Interviewer: The target is the phosphohistidine phosphatase SixA: MELFLVQHAESKPKEQDPERSLTHAGVSAARQMSDWAANAGVQISQIRHSGKLRAAQTASIMAEGLAPEHGVQATQGINPLDDPTPLAEELRSQRESLMLVGHLPFLSRLAGKLLAGDPERSAVNFENAGIVCLRRTEREWSLSWAMVPRLLNSGESVL

The starting minibinder is: SELEEELFNEIKERYGDSYSDEEIREMIDFMRRKYRAAGFLKISDERFYRMLLRFVRQGNFDDLVDIWDEAVAKRRRRR

In silico complex, binder last:
Amino acid sequence: MELFLVQHAESKPKEQDPERSLTHAGVSAARQMSDWAANAGVQISQIRHSGKLRAAQTASIMAEGLAPEHGVQATQGINPLDDPTPLAEELRSQRESLMLVGHLPFLSRLAGKLLAGDPERSAVNFENAGIVCLRRTEREWSLSWAMVPRLLNSGESVL
Amino acid sequence: SELEEELFNEIKERYGDSYSDEEIREMIDFMRRKYRAAGFLKISDERFYRMLLRFVRQGNFDDLVDIWDEAVAKRRRRR
């Protein structure tokens, strides 16, 4: 079982757009990551997002490349300052691979909780539209890989 | 503390056209309380302010400001 954590792509400031939709650059970066993930053979059954427009747009772009069987759904409990513990407990029994599109620090705290049992342990760095892949084998979580738009534009993969 | 004042000044520089000094201080206190309530661990005020300062400098603070705006809007509906 693999869990894919995505910080939403670059979004407009509230002064430019009260809904804080994605910037043109944010859309482009999310498309690059979606295409890359599809070509890398990433397979997921569902994408969940926070319901914020910027997260929903990022999730929709990811779905274009990944075509999850169970689609894209808004979920509660993954806002920036939400407690990661309830979701971490749910994920112990999650059988199908899942993508979450959300926000910091929530995603960082979830990763720390899963990888180290400590949500305050800084285990991974996130970038907008980047993908962090965690793998659960038996009852243990490990970092599998991470990819970010910056590395794709350099023309070299570090994984 | 010097770190708290540094954080205040960085937020004011970027958000001071939209929020008063009092609102910025309330925002920081709100975020600190909500963050602490969401965890099992006692994080020091110093570590928390350093985390927020990183977010402000990296351009990752808008998501947290939105949570403050939502809380303020919710409070006004109760009045």

Designer: Every structure and binding outcome here is a computed prediction, not a measurement.

Interviewer: The first candidate is Y35L. In binder helix 2, Y35 touches target L81, P105 and R109 and hydrogen-bonds to E120. Does the edit undermine what the starting design does well?

Designer: Yes, it is predicted to, so the start remains the running best. Leucine keeps target L81 and R109 but loses P105 and E120. In this setting, the tyrosine's reach and hydroxyl probably help.

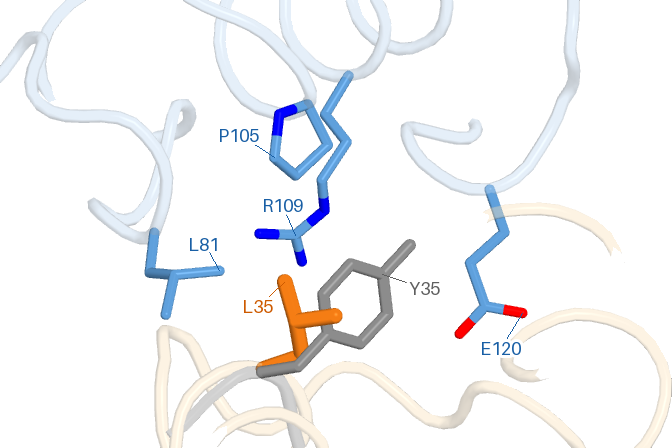
Y35L is shown with the old side chain gray, the new one orange, and target L81, P105, R109 and E120 blue. Dashes in these pictures mark polar contacts in a single prediction; the text goes by what most predictions agree on, which may be fewer bonds.

Interviewer: Binder K34, also in helix 2, rests against target L81. Would K34E make binding worse or better?

Designer: Neither, in the prediction, and the edit is dropped. Glutamate still meets target L81, suggesting that this contact uses the side chain's carbon stem and cares little about its charge.

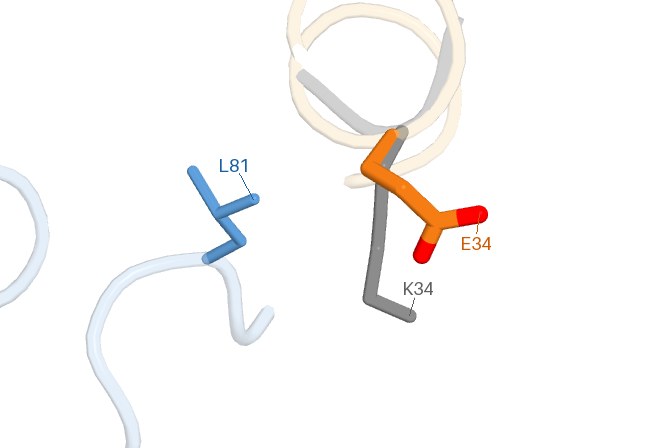
K34E is shown beside target L81.

Interviewer: Binder loop residue F40 lies against target T85. Predict the consequence of F40Y for target engagement.

Designer: Probably no change, so F40 stays. Tyrosine finds no stable contact, and binder L41 loses target E120. These loop contacts seem to contribute little.

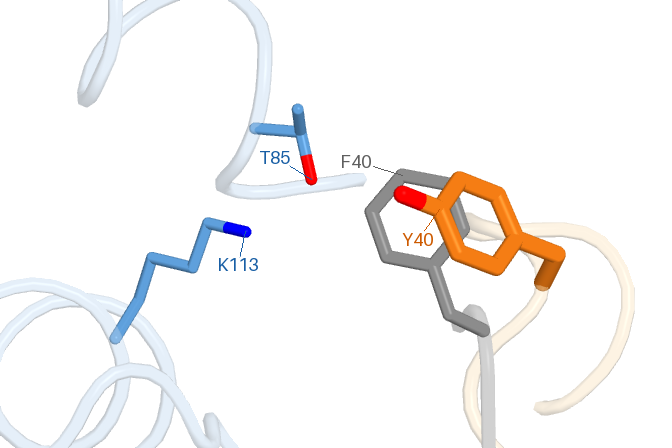
F40Y is shown with target T85 and K113.

Interviewer: M31F/F40L changes that same loop residue along with M31 in binder helix 2, which only grazes target L81. Is this a stronger or weaker binder than the running best?

Designer: Much weaker, by prediction, and it is discarded. Binder F31 settles against target L81, while L40 only brushes target D83, T85 and R109. The new ring may crowd its surroundings, but the contacts don't explain so large a drop, and neither edit is tested alone.

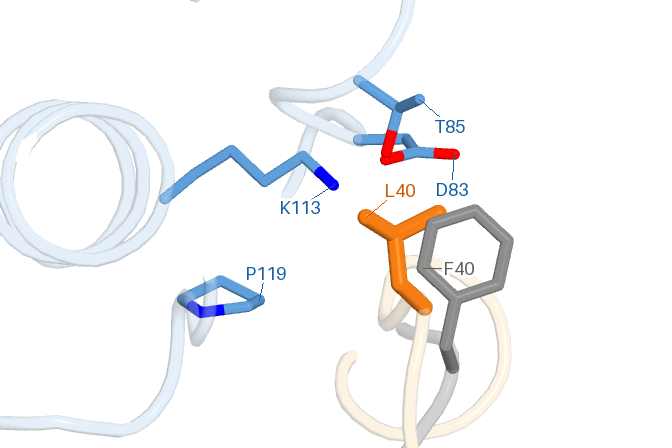
F40L is shown with target D83, T85, K113 and P119.

Interviewer: F55 in binder helix 3 covers target L104 and P105, and D66 in helix 4 forms salt bridges with target R20 and R54. How does F55L/D66L compare with the running best in affinity?

Designer: It is predicted to fall short and is set aside. Binder L55 keeps both partners, whereas L66 touches target R20 without either salt bridge. Removing an acid beside these arginines is a plausible cost, though the pair doesn't isolate it.

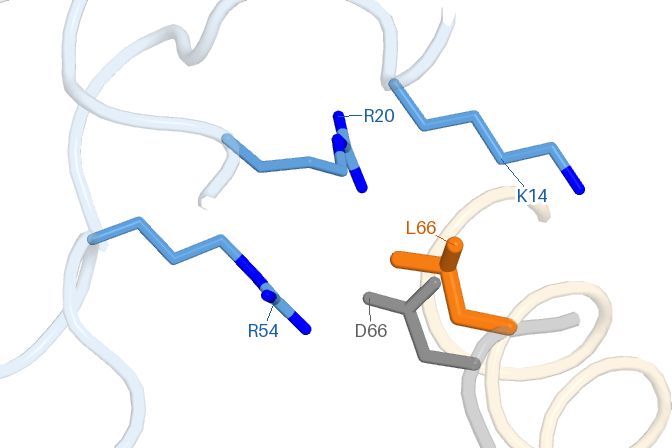
D66L is shown with target K14, R20 and R54.

Interviewer: In the binder loop, G39 skims target R109, and L41 leans on target D118 and E120. Does G39P/L41N undermine the running best?

Designer: No, it is expected to keep pace, without being adopted. Proline lightly meets target D83, and asparagine has only faint contact with target R109 and E120. The loop appears to tolerate a stiffer backbone and a more polar side chain.

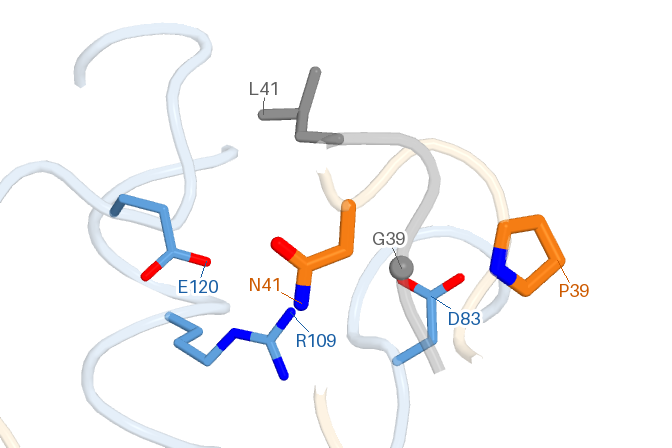
G39P/L41N is shown with target D83, R109 and E120, the old binder overlaid on the new pose.

Interviewer: K34F replaces the binder lysine beside target L81 with an aromatic ring. Would binding get worse or better?

Designer: Far worse, in the prediction, so K34 stays. The ring still touches target L81, but other contacts shift: binder Y35 loses target P105, for instance, while binder L64 gains it. Since glutamate is tolerated here, rigid bulk is a likelier problem than the lost positive charge.

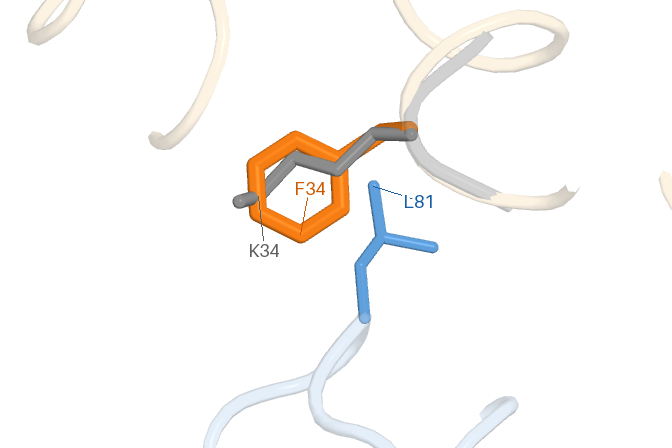
K34F is shown beside target L81.

Interviewer: F55D puts an acid where the binder's ring meets target L104 and P105. What do you predict for engagement?

Designer: Probably much weaker engagement, and the edit is rejected. Aspartate loses target L104 and scarcely reaches P105. A short, charged side chain likely leaves this hydrophobic patch poorly covered and is costly to shield from water.

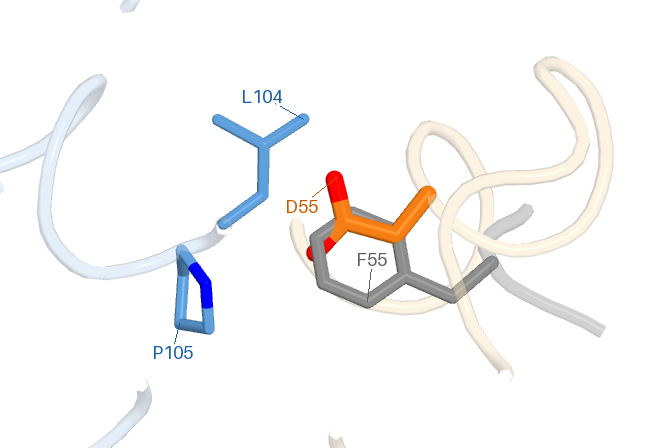
F55D is shown with target L104 and P105.

Interviewer: S18 in binder helix 1 hydrogen-bonds to target E15. Is S18Y stronger or weaker than the running best?

Designer: It is predicted to be about on par, so serine stays. Tyrosine lies against target E15 without the hydrogen bond, apparently exchanging one modest interaction for another.

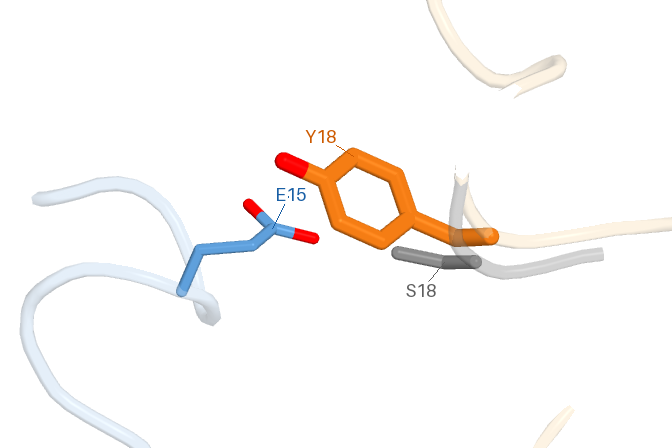
S18Y is shown beside target E15.

Interviewer: I67 in binder helix 4 sits against target P80 and L81. How does I67M compare in affinity?

Designer: Its predicted affinity falls short, and it is dropped. Methionine reaches the same residues, but contacts rearrange elsewhere, with binder D62 losing target R20. The more flexible chain may cost more to hold in place while finding no new partner.

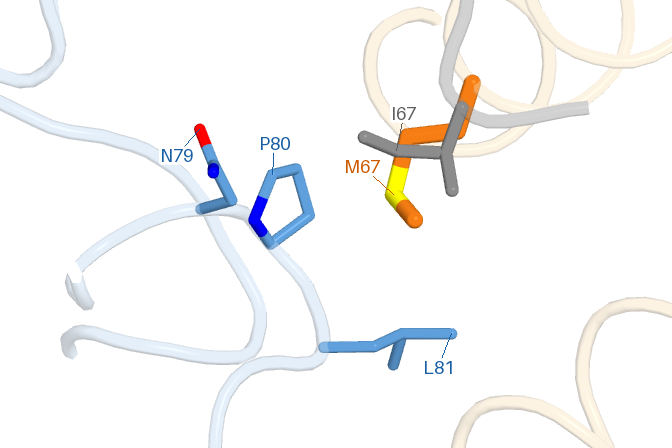
I67M is shown with target N79, P80 and L81.

Interviewer: Y35L/F55L replaces two binder rings: Y35, which meets target L81, P105, R109 and E120, and F55, which meets target L104 and P105. Does that undermine the running best?

Designer: No, it is predicted to build on it, and the pair becomes the running best. Binder L35 keeps target L81, L55 keeps both its partners, and binder F40 gains target D83, P84 and R109. Y35L alone is unfavorable, so either F55L outweighs it or the two smaller side chains fit better together. Without F55L alone, that stays open.

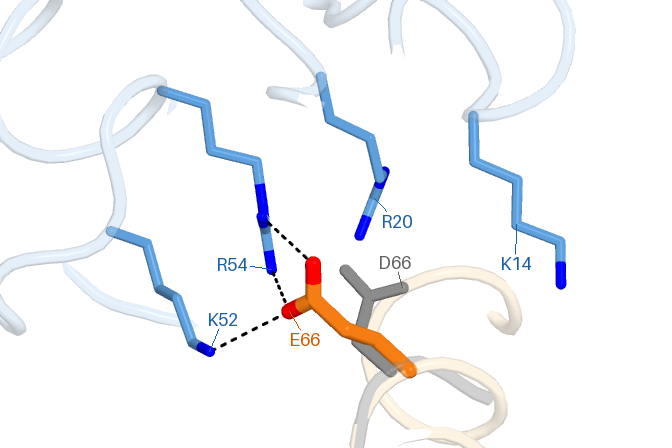
D66E is shown with target K14, R20, K52 and R54.

Interviewer: That skips a candidate. Just before Y35L/F55L comes F55R/D66E, made on the starting design, where binder F55 covers target L104 and P105 and binder D66 pairs with target R20 and R54. Would it bind worse or better than the start?

Designer: Neither, by prediction, so it is not carried forward. Binder R55 keeps target L104, probably through its long carbon stem, while E66 keeps both salt bridges and adds one to target K52. A gain at one site may offset a loss at the other. Later edits are made on Y35L/F55L.

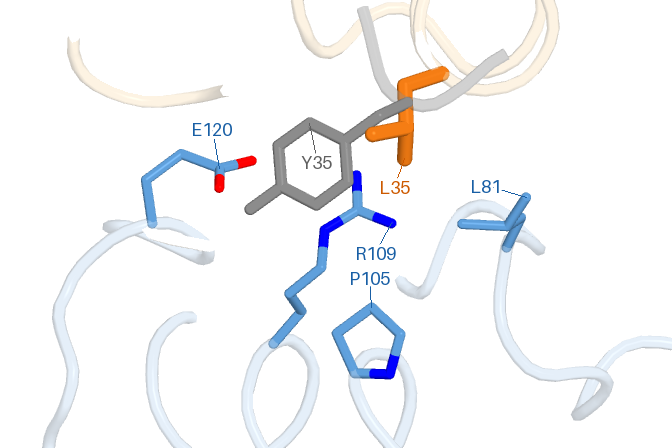
Y35L is shown with target L81, P105, R109 and E120.

Interviewer: With both leucines in place, binder I67 touches target P80. Predict the consequence of I67E.

Designer: Probably stronger engagement, and I67E joins the running best. Glutamate lies along target P80 and L81 and forms a salt bridge with target K52. Its stem likely does the packing while its tip supplies a charge that methionine lacks, although I67M comes from a different background.

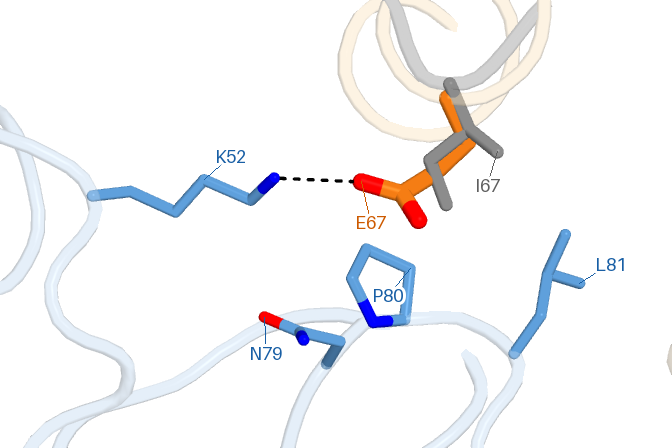
I67E is shown with target K52, N79, P80 and L81.

Interviewer: N60 in binder helix 4 hydrogen-bonds to target Q7 and touches target L104. Is N60Q stronger or weaker?

Designer: Neither, as modelled, so N60 stays. Glutamine preserves both interactions, which suggests there is room for either length of amide.

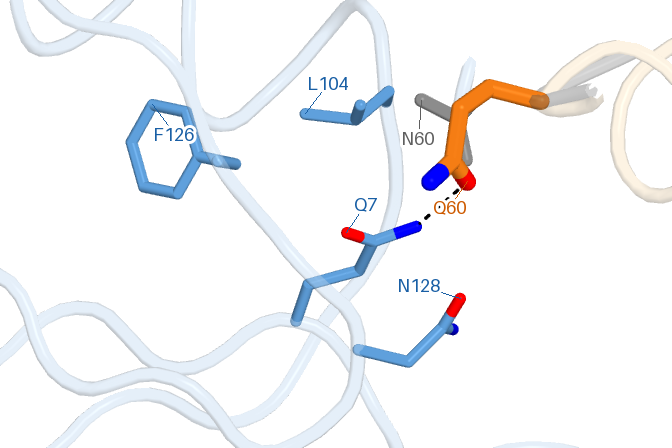
N60Q is shown with target Q7, L104, F126 and N128.

Interviewer: F40A/N60Q repeats that edit and trims binder F40, which now rests on target E120. How does its affinity compare?

Designer: It is predicted to match the running best closely and is not kept. Alanine has no lasting contact, binder I43 picks up target E120, and Q60 adds a hydrogen bond to target N128. The loop's ring looks dispensable, though these gains could mask a cost.

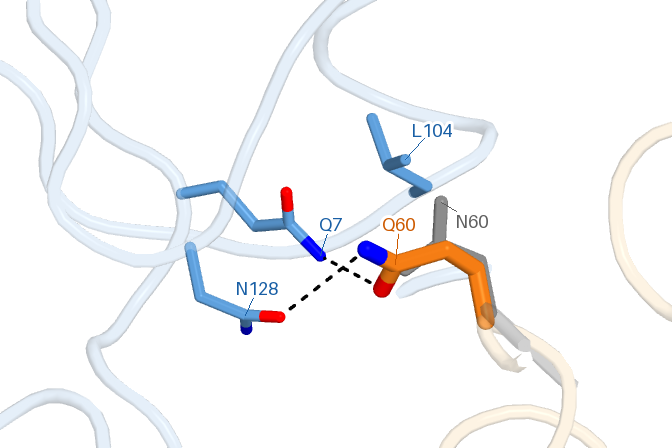
N60Q is shown with target Q7, L104 and N128.

Interviewer: Binder loop residue I43 grazes target E120, and R47 in helix 3 forms salt bridges with target D118 and E120. Does I43L/R47K undermine the running best?

Designer: No, it keeps pace in the prediction, and the running best stands. Lysine holds no steady contact, while binder L43 sits more firmly against target E120. Either those salt bridges are worth little, as is common near solvent, or the leucine compensates.

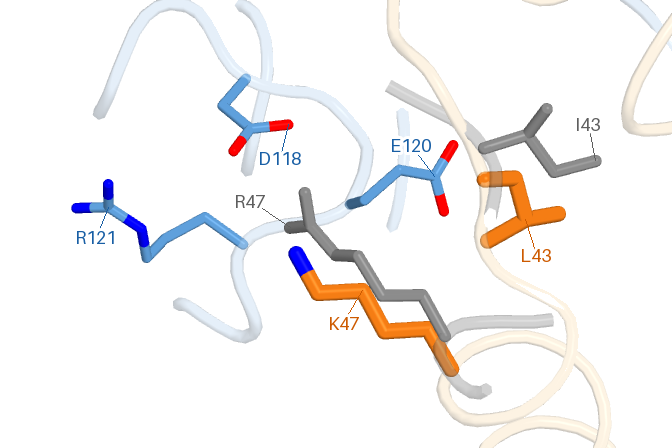
I43L/R47K is shown with target D118, E120 and R121.

Interviewer: E4 in binder helix 1 has no stable target contact. A38 in helix 2 touches target D83 and makes a backbone hydrogen bond to target R109. Would E4R/A38G bind worse or better?

Designer: Neither is expected, and the pair is left out. Binder R4 also finds no partner, while G38 loses the hydrogen bond and only brushes target D83. The alanine's contacts seem to be minor.

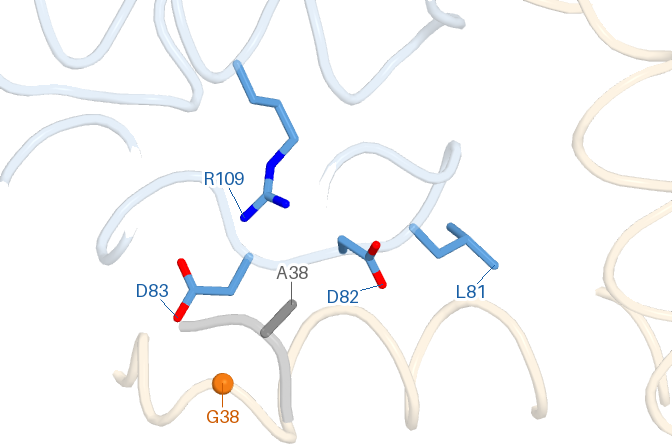
A38G is shown with target L81, D82, D83 and R109.

Interviewer: Which design comes out best overall?

Designer: Y35L/F55L/I67E, which has a confidently modelled interface and is predicted to bind better than the start: SELEEELFNEIKERYGDSYSDEEIREMIDFMRRKLRAAGFLKISDERFYRMLLRLVRQGNFDDLVDEWDEAVAKRRRRR

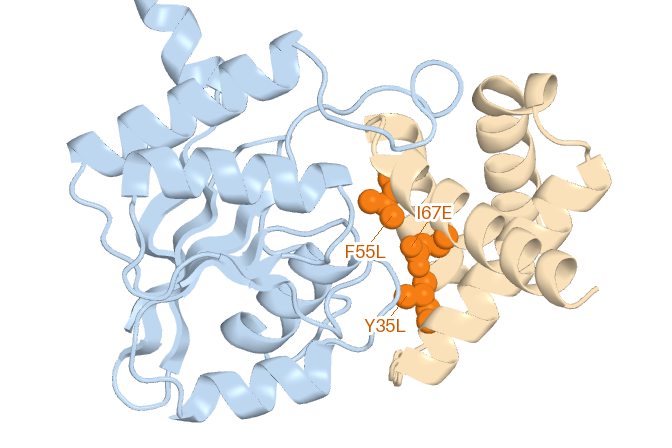
The whole complex is shown with the target pale blue, the binder pale orange and the Y35L/F55L/I67E side chains as orange spheres.

Interviewer: What does this target want from a binder?

Designer: The predictions favor acids along binder helix 4, facing the target's basic residues. Binder D63 and D66 pair with target R20 and R54, D69 with target K14, and E67 and E70 with target K52. Binder D63 also hydrogen-bonds to target H8 and H103, and an amide at binder position 60 meets target Q7. Among these acids, only E67 has its benefit isolated by a single edit.

They also favor moderately sized hydrophobic side chains over target L81, L104 and P105: leucines at binder positions 35 and 55, introduced together, alongside L64. Binder position 34 accepts a flexible chain of either charge, and most loop edits make little difference.

The predictions argue against phenylalanine at binder position 34, aspartate at 55, methionine at 67, Y35L on its own, and the pairs M31F/F40L and F55L/D66L.